Substitutions in a minibinder against an N-acyl homoserine lactonase family protein

The target is an N-acyl homoserine lactonase family protein from a Chloroflexota bacterium.

Target sequence: MPRPAYSSPAVHPLHLADVVYPEGHPRYGETGPVFAFLVAHPDGSVLVDTGIGPPHELIDRLYKPVRYPLEEALAGIGLAPADVRLIINTHLHFDHCGGNQFFPGRPILVQRREHESSGAPGYTLPDWVDFPGANYQLLDGDGDLLPGLRVVATRHTPGHQSVVVDTDNGAIVIAGQATETAAEFEAEQEDSSILKLKSFRPVRVLFSHDFATWPQGLASAQL

Starting minibinder sequence: GLDDKFEELAKRFSNEDLSVEEQVEIVKEMIKIVKEAKANGEDIDNFFKIIMKELPEYNASEEYIKELQDLVENKDSDDKDAQLIIMALFFEGI

Structure prediction before any mutation:
């Protein structure tokens, strides 16, 4: 029997790691989350980012991650990796693409500029981008991918993209790292990327490295 | 000790008066220190903390980084310690 179809898109944050920020990083002395996002879409499940990959000497020395396995996060919402129809990478830093390797043959939608930039020394971990069975589908700027699901080019890296999801309750924006925090997102009044995201009039904005969402305090206000 | 020498090398590496050849020699010395520490059974974790602390402001073009990498990785490019240090020096991170 086919998987039951979703009635309308919904977004599930997946907490895939906690990291410790090293000296020299603006967030030194903090721990912070690494999120990916599952979009439950009528046309199939879409995974936005894939977190940190397997143990790696450099990553583990620099960030001391506590990993929460992607397959367990998916199981928590009733899914297995095989249920993921396609992947969107917001960008190709190591903490966003590290789990791509668990999806050989699955379409991975990423900006062409990002994929080209990822070859630069130090940009990311090359083996986590170029793994056996990698199936990158290169995008050029903004685009509609499925009904009510689109990507928009935004700041952070040369080919960073955010995801906009139309739900029955309004638009949800997965900002990625267009800002680091919900507070930064709210305060920003001039950056063209952030103004673009605000122009969708989202009811909620989600971030790769912040437990908080925008608008801040909405959970305490209860819908 | 090895930590103090490594830190001095990291501070010199970011010096904008250095030629590419001088920076290559600094990186080679850093790799030599890491190998010595490992041979002595010492924990090398602090060397990576030093890199992150001393070099977050270092800004170099992709072309420069590639040139430095090619010069350091000469005939000894299979050297995993060299690869790890070079990766750490230019790693963008989170």
């Amino acid at each position: 029997m086919p998987r039951p179809a979703y009635s309308s898109p919904a977004v599930h944050p997946l907490h895939l790691a906690d990291v410790v920020y090293p000296e020299g990083h603006p967030r030194y002395g903090e721990t912070g989350p690494v999120f990916a996002f599952l979009v439950a879409h009528p046309d199939g499940s879409v995974l936005v980012d894939t977190g940190i990959g397997p143990p790696h000497e450099l990553i583990d020395r620099l960030y001391k991650p506590v990993r929460y396995p992607l397959e367990e996060a998916l199981a928590g919402i009733g899914l297995a990796p095989a249920d993921v129809r396609l992947i969107i990478n917001t960008h190709l830093h190591f903490d966003h693409c590290g789990g791509n390797q668990f999806f050989p043959g699955r379409p991975i939608l990423v900006q062409r500029r990002e994929h080209e930039s990822s070859g630069a020394p130090g940009y990311t971990l090359p083996d986590w981008v170029d793994f056996p069975g990698a199936n990158y589908q290169l995008l050029d700027g903004d685009g509609d991918l499925l009904p009510g699901l689109r990507v928009v080019a935004t700041r952070h890296t040369p080919g960073h993209q955010s995801v906009v999801v139309d739900t029955d309750n309004g638009a949800i924006v997965i900002a990625g790292q267009a800002t680091e925090t919900a507070a930064e997102f709210e305060a920003e009044q001039e950056d063209s990327s952030i103004l673009k995201l605000k122009s969708f009039r989202p009811v909620r904005v989600l971030f790769s490295h912040d437990f908080a969402t925008w608008p801040q305090g909405l959970a305490s206000a209860q819908l | 000790g090895l930590d103090d020498k490594f830190e001095e090398l990291a501070k010199r590496f970011s010096n904008e008066d250095l030629s590419v050849e001088e920076q290559v020699e600094i990186v080679k010395e850093m790799i030599k220190i890491v190998k010595e520490a490992k041979a002595n059974g010492e924990d090398i974790d602090n060397f990576f903390k030093i890199i992150m602390k001393e070099l977050p402001e270092y800004n170099a073009s992709e072309e420069y980084i590639k040139e430095l990498q090619d010069l350091v990785e000469n005939k000894d490019s299979d050297d995993k310690d060299a690869q790890l240090i070079i990766m750490a020096l230019f790693f963008e991170g989170i």

Every structure and every change in binding described here came from computation, not from measurement.

The first mutant introduced I65Q and A88D into the starting binder, which served as the parent sequence until something improved on it. Ile65, in helix 4, rested against the target's Pro121, and Ala88, in helix 5, just grazed the target's Leu58. The pair was predicted to be strongly deleterious, and the binder could no longer be placed reliably. A carboxylate beside a leucine may have been costly to shield from water, although the two substitutions were not tested apart.

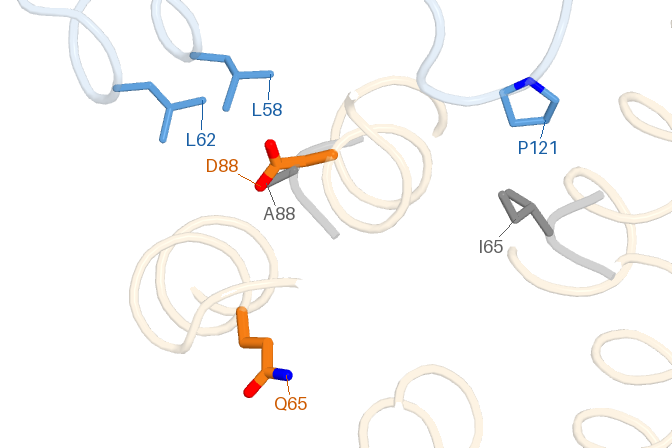
A88D and I65Q with the target's Leu58, Leu62 and Pro121, showing old side chains in gray, new ones in orange and target residues in blue. Only one of the repeated predictions is pictured each time, with dashes for its possible hydrogen bonds; some don't hold up in repeat predictions, and the text doesn't count them.

Next came F91L and E92M, in the binder's C-terminal loop. Phe91 sat among the target's Leu58, Ile59, Leu62, Phe94, Gly122, Thr124 and Leu125. Glu92 hydrogen-bonded to the target's His93, lay against Tyr123 and made a backbone-to-backbone hydrogen bond with Gly122. The predicted effect was severely deleterious, with no trustworthy binding mode. Leucine probably underfilled the hydrophobic pocket, and methionine would be a poor partner for histidine, so either could have contributed.

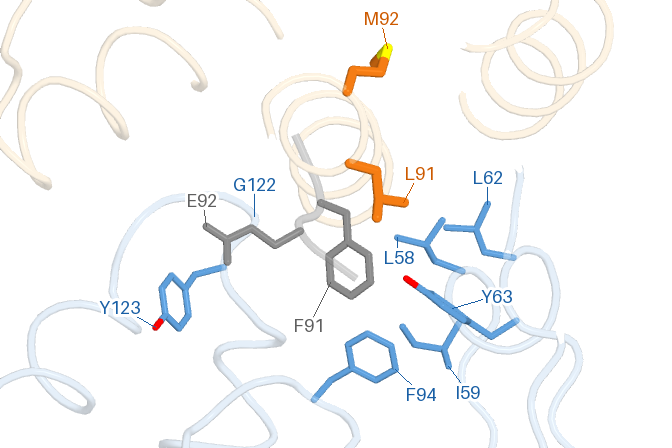
F91L and E92M with the target's Leu58, Ile59, Leu62, Tyr63, Phe94, Gly122 and Tyr123.

I94D changed the binder's last residue. Ile94 touched the target's Val19, Tyr63, Phe94, Asp95 and His209, and its backbone hydrogen-bonded to Tyr63. This substitution was predicted to be deleterious. The aspartate gained a hydrogen bond to His25 and backbone bonds to His93 and His156, but it left Val19 and His209 and brought its charge close to Asp95. The extra hydrogen bonds apparently could not make up for the repulsion and the lost nonpolar contact.

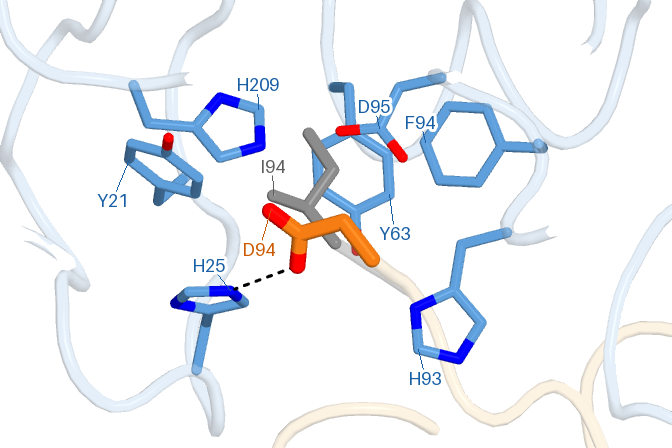
I94D with the target's Tyr21, His25, Tyr63, His93, Phe94, Asp95 and His209.

F91W replaced the binder's phenylalanine in the pocket lined by the target's Leu58, Ile59, Leu62 and Phe94. It was predicted to be beneficial, and this mutant became the parent sequence. Tryptophan kept all the old contacts and also reached the target's Tyr63, forming a hydrogen bond with it. Nearby, the binder's Met87 picked up Leu125, while Ile94 gained contact with Tyr21 and a backbone hydrogen bond to Gln177. The larger ring likely filled the pocket better while offering a polar group to the tyrosine.

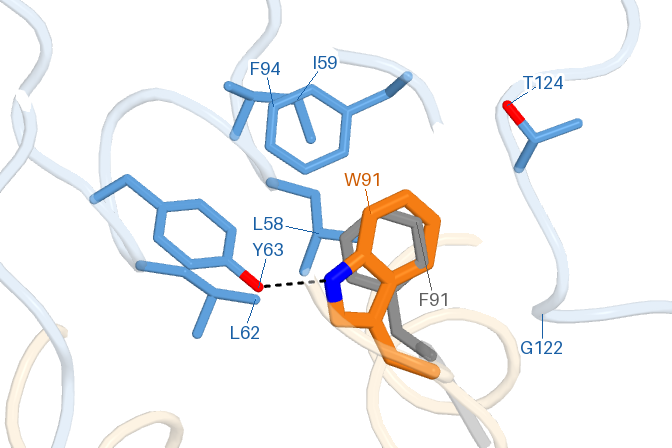
F91W with the target's Leu58, Ile59, Leu62, Tyr63, Phe94, Gly122 and Thr124.

In the Trp91 parent, the binder's Met87 in helix 5 lay against the target's Leu58 and Leu125. Changing it with M87L was predicted to be neutral, so methionine stayed. Leucine reached only Leu58, and the binder's Met52 slipped off the target's Pro22. Neither lost contact seemed to matter much, and either hydrophobic residue could evidently cover Leu58.

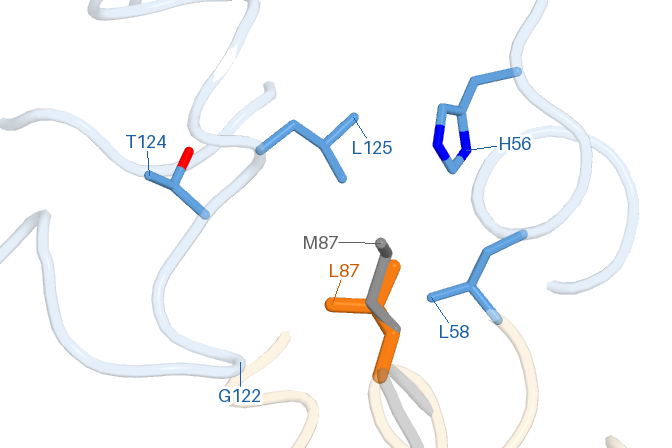
M87L with the target's His56, Leu58, Gly122, Thr124 and Leu125.

K53L altered a helix 3 lysine that leaned on the target's Glu23. This too came out neutral in the prediction and was not kept. Leucine hardly reached Glu23, but the binder's Lys49 moved into contact with it, and Met52 again left Pro22. The neighboring lysine may have stood in for the missing one.

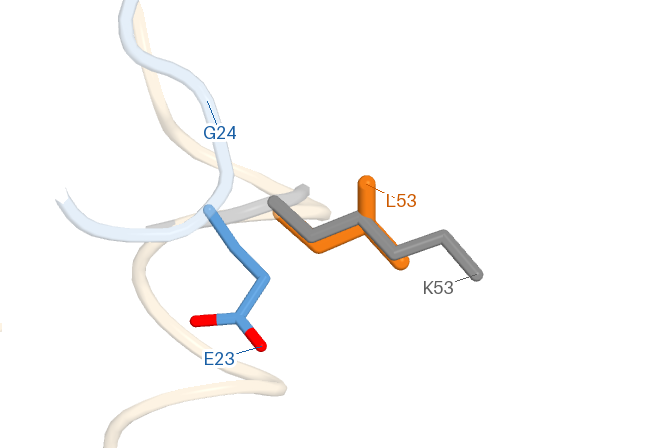
K53L with the target's Glu23 and Gly24.

Also in helix 3, D45E was combined with K49Y. Asp45 formed a salt bridge with the target's Arg61, while Lys49 had no stable partner on the target. The combination was predicted to be deleterious. Glu45 still touched Arg61 but without the salt bridge, and Tyr49 only brushed it. The binder's Phe48 lost Arg61 and Leu84 lost Glu57, among other shifts. The longer acid may have held its charge in the wrong place, though the tyrosine could also have disturbed the fit.

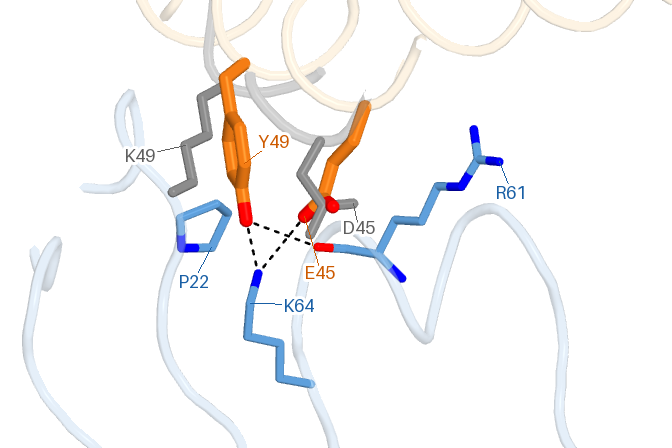
D45E and K49Y with the target's Pro22, Arg61 and Lys64.

The following mutant carried D43S, D45N and M52E. In the parent sequence, Asp43 was marginally in touch with the target's Arg61, Asp45 made the salt bridge to it, and Met52 covered Pro22 and Leu62. The prediction was strongly deleterious and gave no dependable complex. Two negative charges were removed beside the arginine and one was added against a nonpolar surface, and either change is a plausible cause.

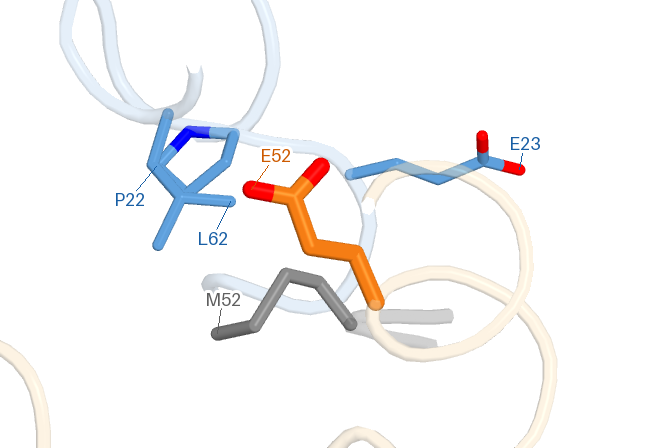
M52E with the target's Pro22, Glu23 and Leu62.

F48Y and W91E were made together. The binder's Phe48 lay against the target's Leu58 and Arg61, and Trp91 occupied the hydrophobic pocket. This pair was predicted to be highly deleterious. Tyr48 preserved the contacts of the phenylalanine, whereas Glu91 touched only Leu62 and Tyr63. It still hydrogen-bonded to Tyr63, but the binder's Ile94 no longer did, and Leu84 came away from Leu58. Emptying the pocket was the likelier cause, which suggests that a hydrogen bond there is worth little without the ring.

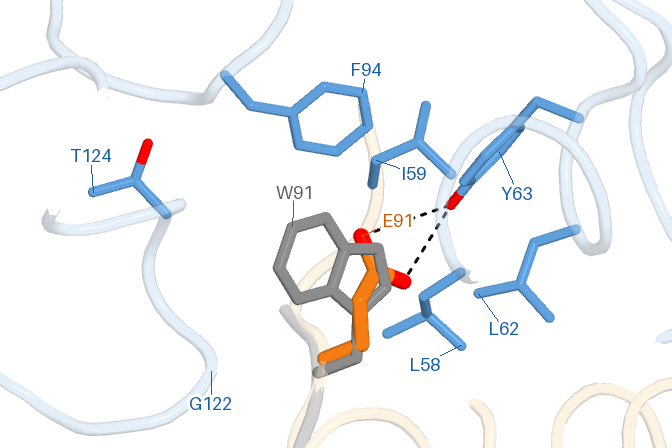
W91E with the target's Leu58, Ile59, Leu62, Tyr63, Phe94, Gly122 and Thr124.

D3L and F90G changed two binder residues with little direct contact. Asp3, in helix 1, had no steady partner on the target, and Phe90, in helix 5, skimmed the target's Pro121 and Gly122. A deleterious effect was predicted. Both replacements made about the same contacts as before, although a few were lost elsewhere, including the binder's Glu62 with the target's Ala120. Glycine may have loosened the helix just before Trp91, but the contacts alone did not explain the result.

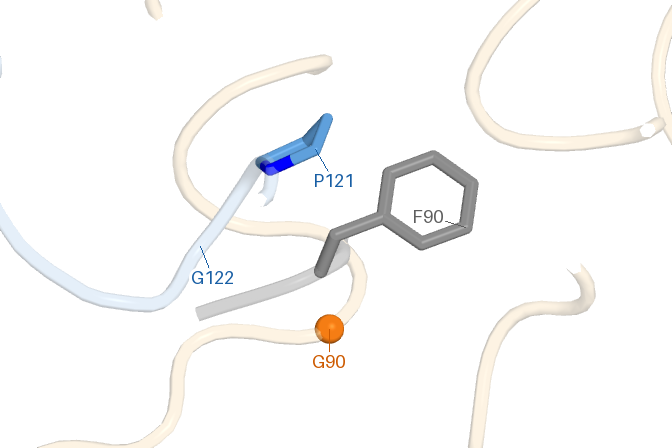
F90G with the target's Pro121 and Gly122.

L84Y was then paired with F90S. The binder's Leu84, in helix 5, rested on the target's Glu57 and Leu58, and Phe90 was at the edge of Pro121 and Gly122. The mutant was predicted to be deleterious. Tyr84 added contact with the target's His56, and Ser90 remained marginal. However, the binder's Trp91 lost Leu58, and Ile94 lost both Tyr21 and its backbone bond to Tyr63. One or both substitutions may have shifted the C-terminal loop out of its seat.

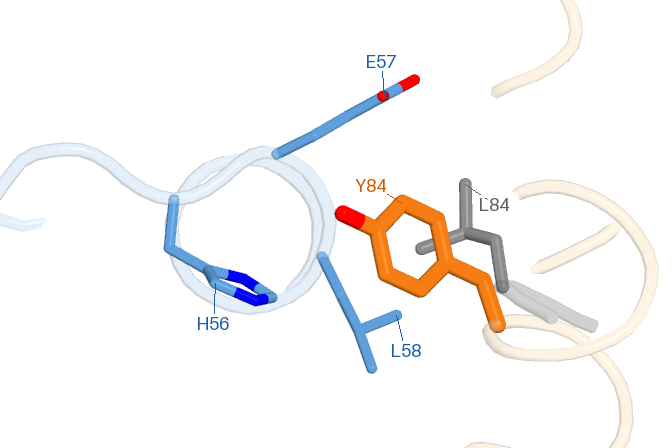
L84Y with the target's His56, Glu57 and Leu58.

L84Y appeared again with A88G and F90K. All three sites were in helix 5, with Leu84 on the target's Glu57 and Leu58, Ala88 just reaching Leu58, and Phe90 just reaching Pro121 and Gly122. Here the predicted outcome was strongly deleterious, and the binder's position became uncertain. Replacing a helix-favoring alanine with glycine could have compounded the other changes by weakening the support for the loop.

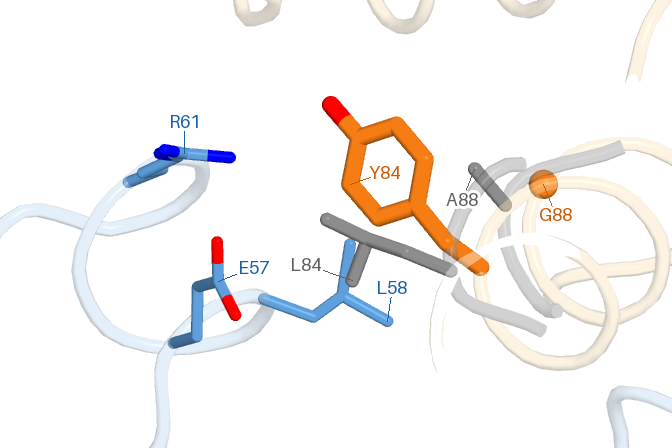
L84Y and A88G with the target's Glu57, Leu58 and Arg61.

Another mutant combined D45Y, F90M and E92R. The binder's Asp45 paired with the target's Arg61, Phe90 lightly touched Pro121 and Gly122, and Glu92 hydrogen-bonded to His93 and Gly122 while lying against Tyr123. The set was predicted to be severely deleterious, and no credible arrangement emerged. Removing the salt bridge and reversing the charge beside His93 were both plausible causes, and the share due to methionine was unknown.

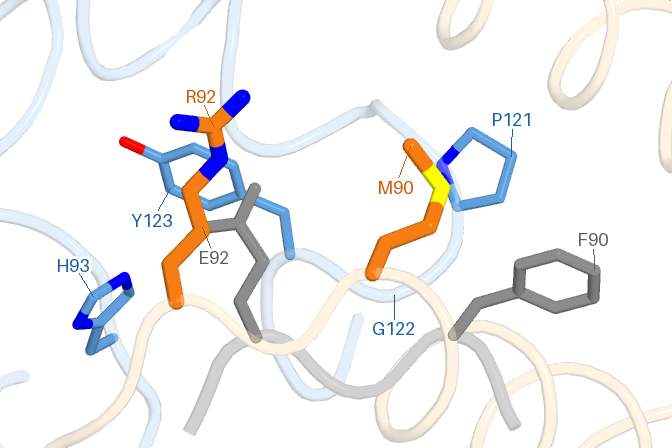
E92R and F90M with the target's His93, Pro121, Gly122 and Tyr123.

K66N and F90Y both lay near the target's Pro121, which the binder's Lys66 contacted from helix 4 and Phe90 only grazed. Together they were predicted to be deleterious. Asn66 made no lasting contact with the target, and Tyr90 was as peripheral as phenylalanine. The binder's Glu92 gained contact with His93, while Glu62 lost Ala120 and Met87 lost Leu125. Asparagine may have been too short to cover the proline, but the added hydroxyl at position 90 could not be ruled out.

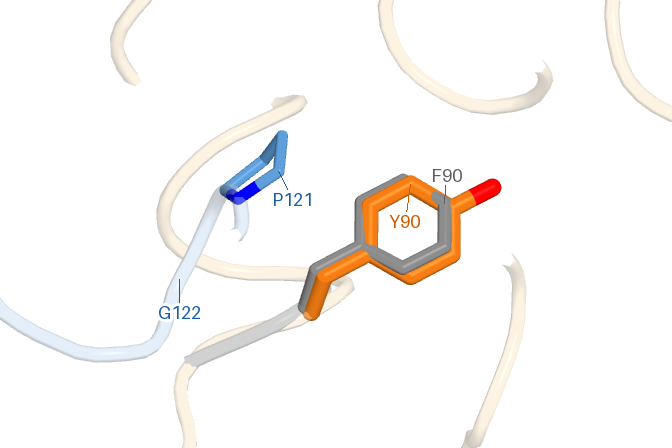
F90Y with the target's Pro121 and Gly122.

P56A came with F90L. The binder's Pro56, in the loop after helix 3, made glancing contact with the target's Gly24, as Phe90 did with Pro121 and Gly122. The pair was predicted to be beneficial, and both substitutions joined Trp91 in the parent sequence. Ala56 settled against Gly24, while Leu90 remained marginal. The binder's Phe48 gained the target's Leu62 and Gln69 gained Pro121, although Glu92 lost its hydrogen bond to His93 and the Ala120 and Leu125 contacts also went. A small reseating of the binder may explain the gain, but neither substitution could be credited alone.

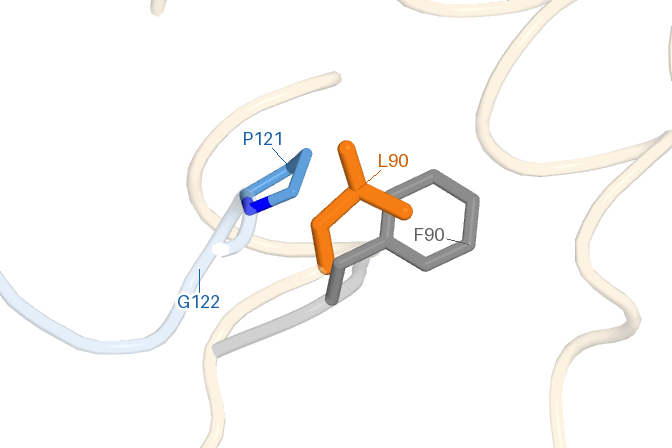
F90L with the target's Pro121 and Gly122.

F48W, Q69R and L90V were applied to this new parent. The binder's Phe48 now lay across the target's Leu58, Arg61 and Leu62, Gln69 touched Pro121, and Leu90 skirted Pro121 and Gly122. The prediction was strongly deleterious, with no reliable placement on the target. Tryptophan may have been too bulky at position 48, arginine may have crowded the proline, or the branched valine may have strained helix 5.

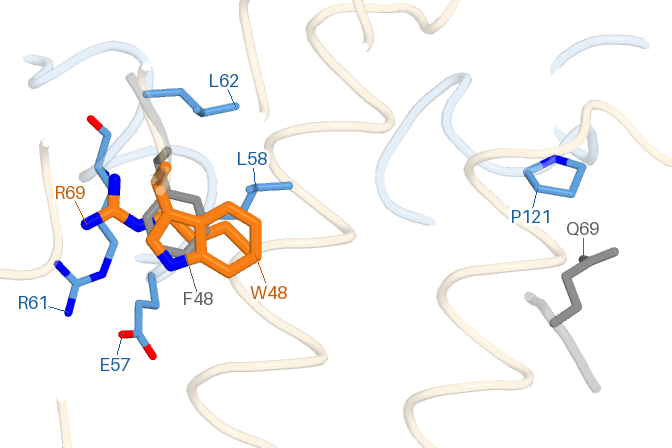
F48W and Q69R, overlaid on the parent's pose, with the target's Glu57, Leu58, Arg61, Leu62 and Pro121.

I44E changed a single helix 3 residue that rested against the target's Arg61. It was predicted to be strongly deleterious. Despite its opposite charge, the glutamate formed no salt bridge and scarcely reached the arginine, and the binder's Phe48 lost the target's Leu62. Isoleucine probably provided a nonpolar surface for the arginine's hydrocarbon stem, and it may also have helped hold helix 3 in place.

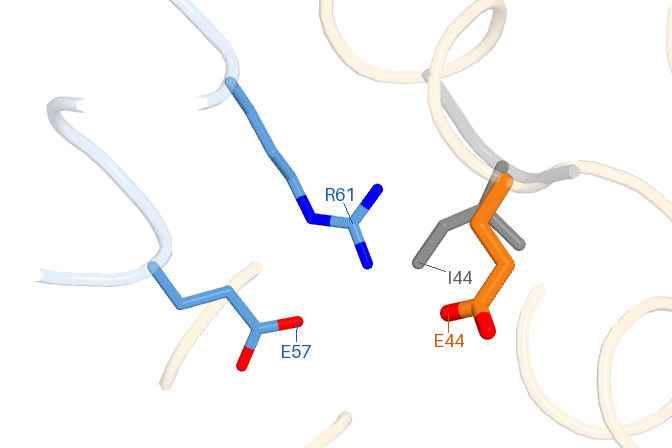
I44E with the target's Glu57 and Arg61.

K5E, V27A and I65K were then introduced together. The binder's Lys5 and Val27, in helices 1 and 2, had no steady target contacts, and Ile65 lay on the target's Pro121. This mutant was predicted to be beneficial, and all three substitutions were kept. Glu5 and Ala27 made no steady contacts either, while Lys65 stayed on Pro121, the binder's Lys66 returned to it, and Glu62 regained Ala120. The lysine's stem could plausibly cover the proline with its charge left in water, though the other two substitutions may have helped indirectly. Position 65 thus did not seem to require isoleucine, which makes A88D the likelier problem in the first mutant.

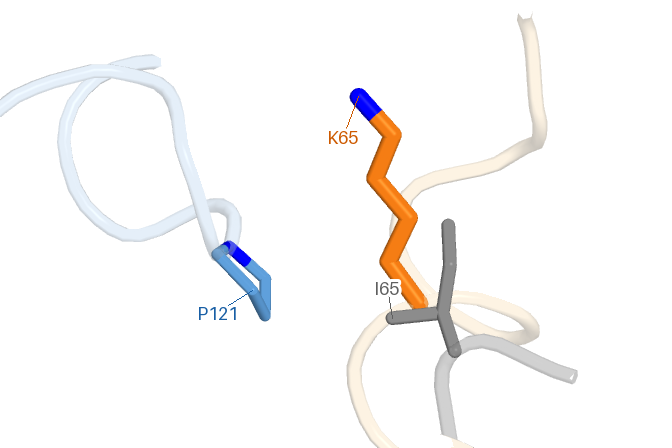
I65K with the target's Pro121.

That mutant was the best overall. It carried K5E, V27A, P56A, I65K, F90L and F91W, had a confidently modelled interface, and was predicted to bind far better than the starting design.

Final minibinder sequence: GLDDEFEELAKRFSNEDLSVEEQVEIAKEMIKIVKEAKANGEDIDNFFKIIMKELAEYNASEEYKKELQDLVENKDSDDKDAQLIIMALLWEGI

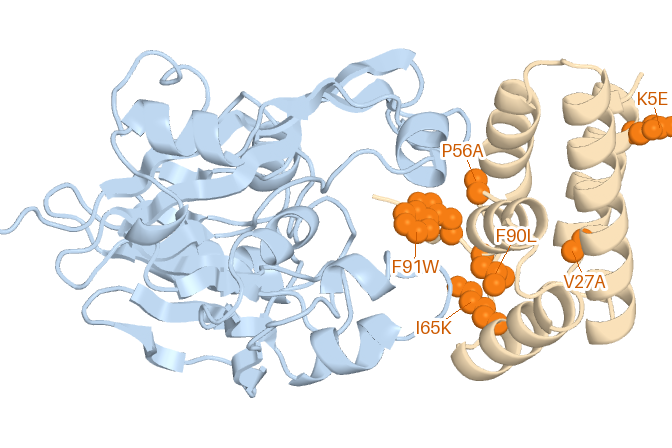
The final complex, with the target in pale blue, the binder in pale orange and the side chains that differ from the start as orange spheres.

For this target, the predictions favored two hydrophobic anchors in the binder's C-terminal loop. Position 91 did best with tryptophan, filling the pocket formed by the target's Leu58, Ile59, Leu62, Phe94 and Leu125 and hydrogen-bonding to Tyr63. Position 94 did better with isoleucine than aspartate against the target's Val19, Tyr63, Phe94 and His209, close to Asp95. Between them, the binder's Glu92 kept its backbone bond to Gly122 in the final design, while its bond to His93 appeared dispensable.

Around the target's Arg61 and Leu62, the favored binder residues were a nonpolar Ile44, a short acidic Asp45 for the salt bridge, an aromatic Phe48 and a hydrophobic Met52. Leu84 and either methionine or leucine at position 87 covered the target's Leu58, while Lys65, Lys66, Gln69 and Leu90 gathered around Pro121. Position 53 tolerated the loss of its charge.

The clearest things to avoid, according to the predictions, were acids at binder positions 44 and 94. Smaller side chains at 91, acids at 52 or 88, replacements for Asp45 or Glu92, and glycine in helix 5 also looked unfavorable, though that evidence came only from mutants with several substitutions.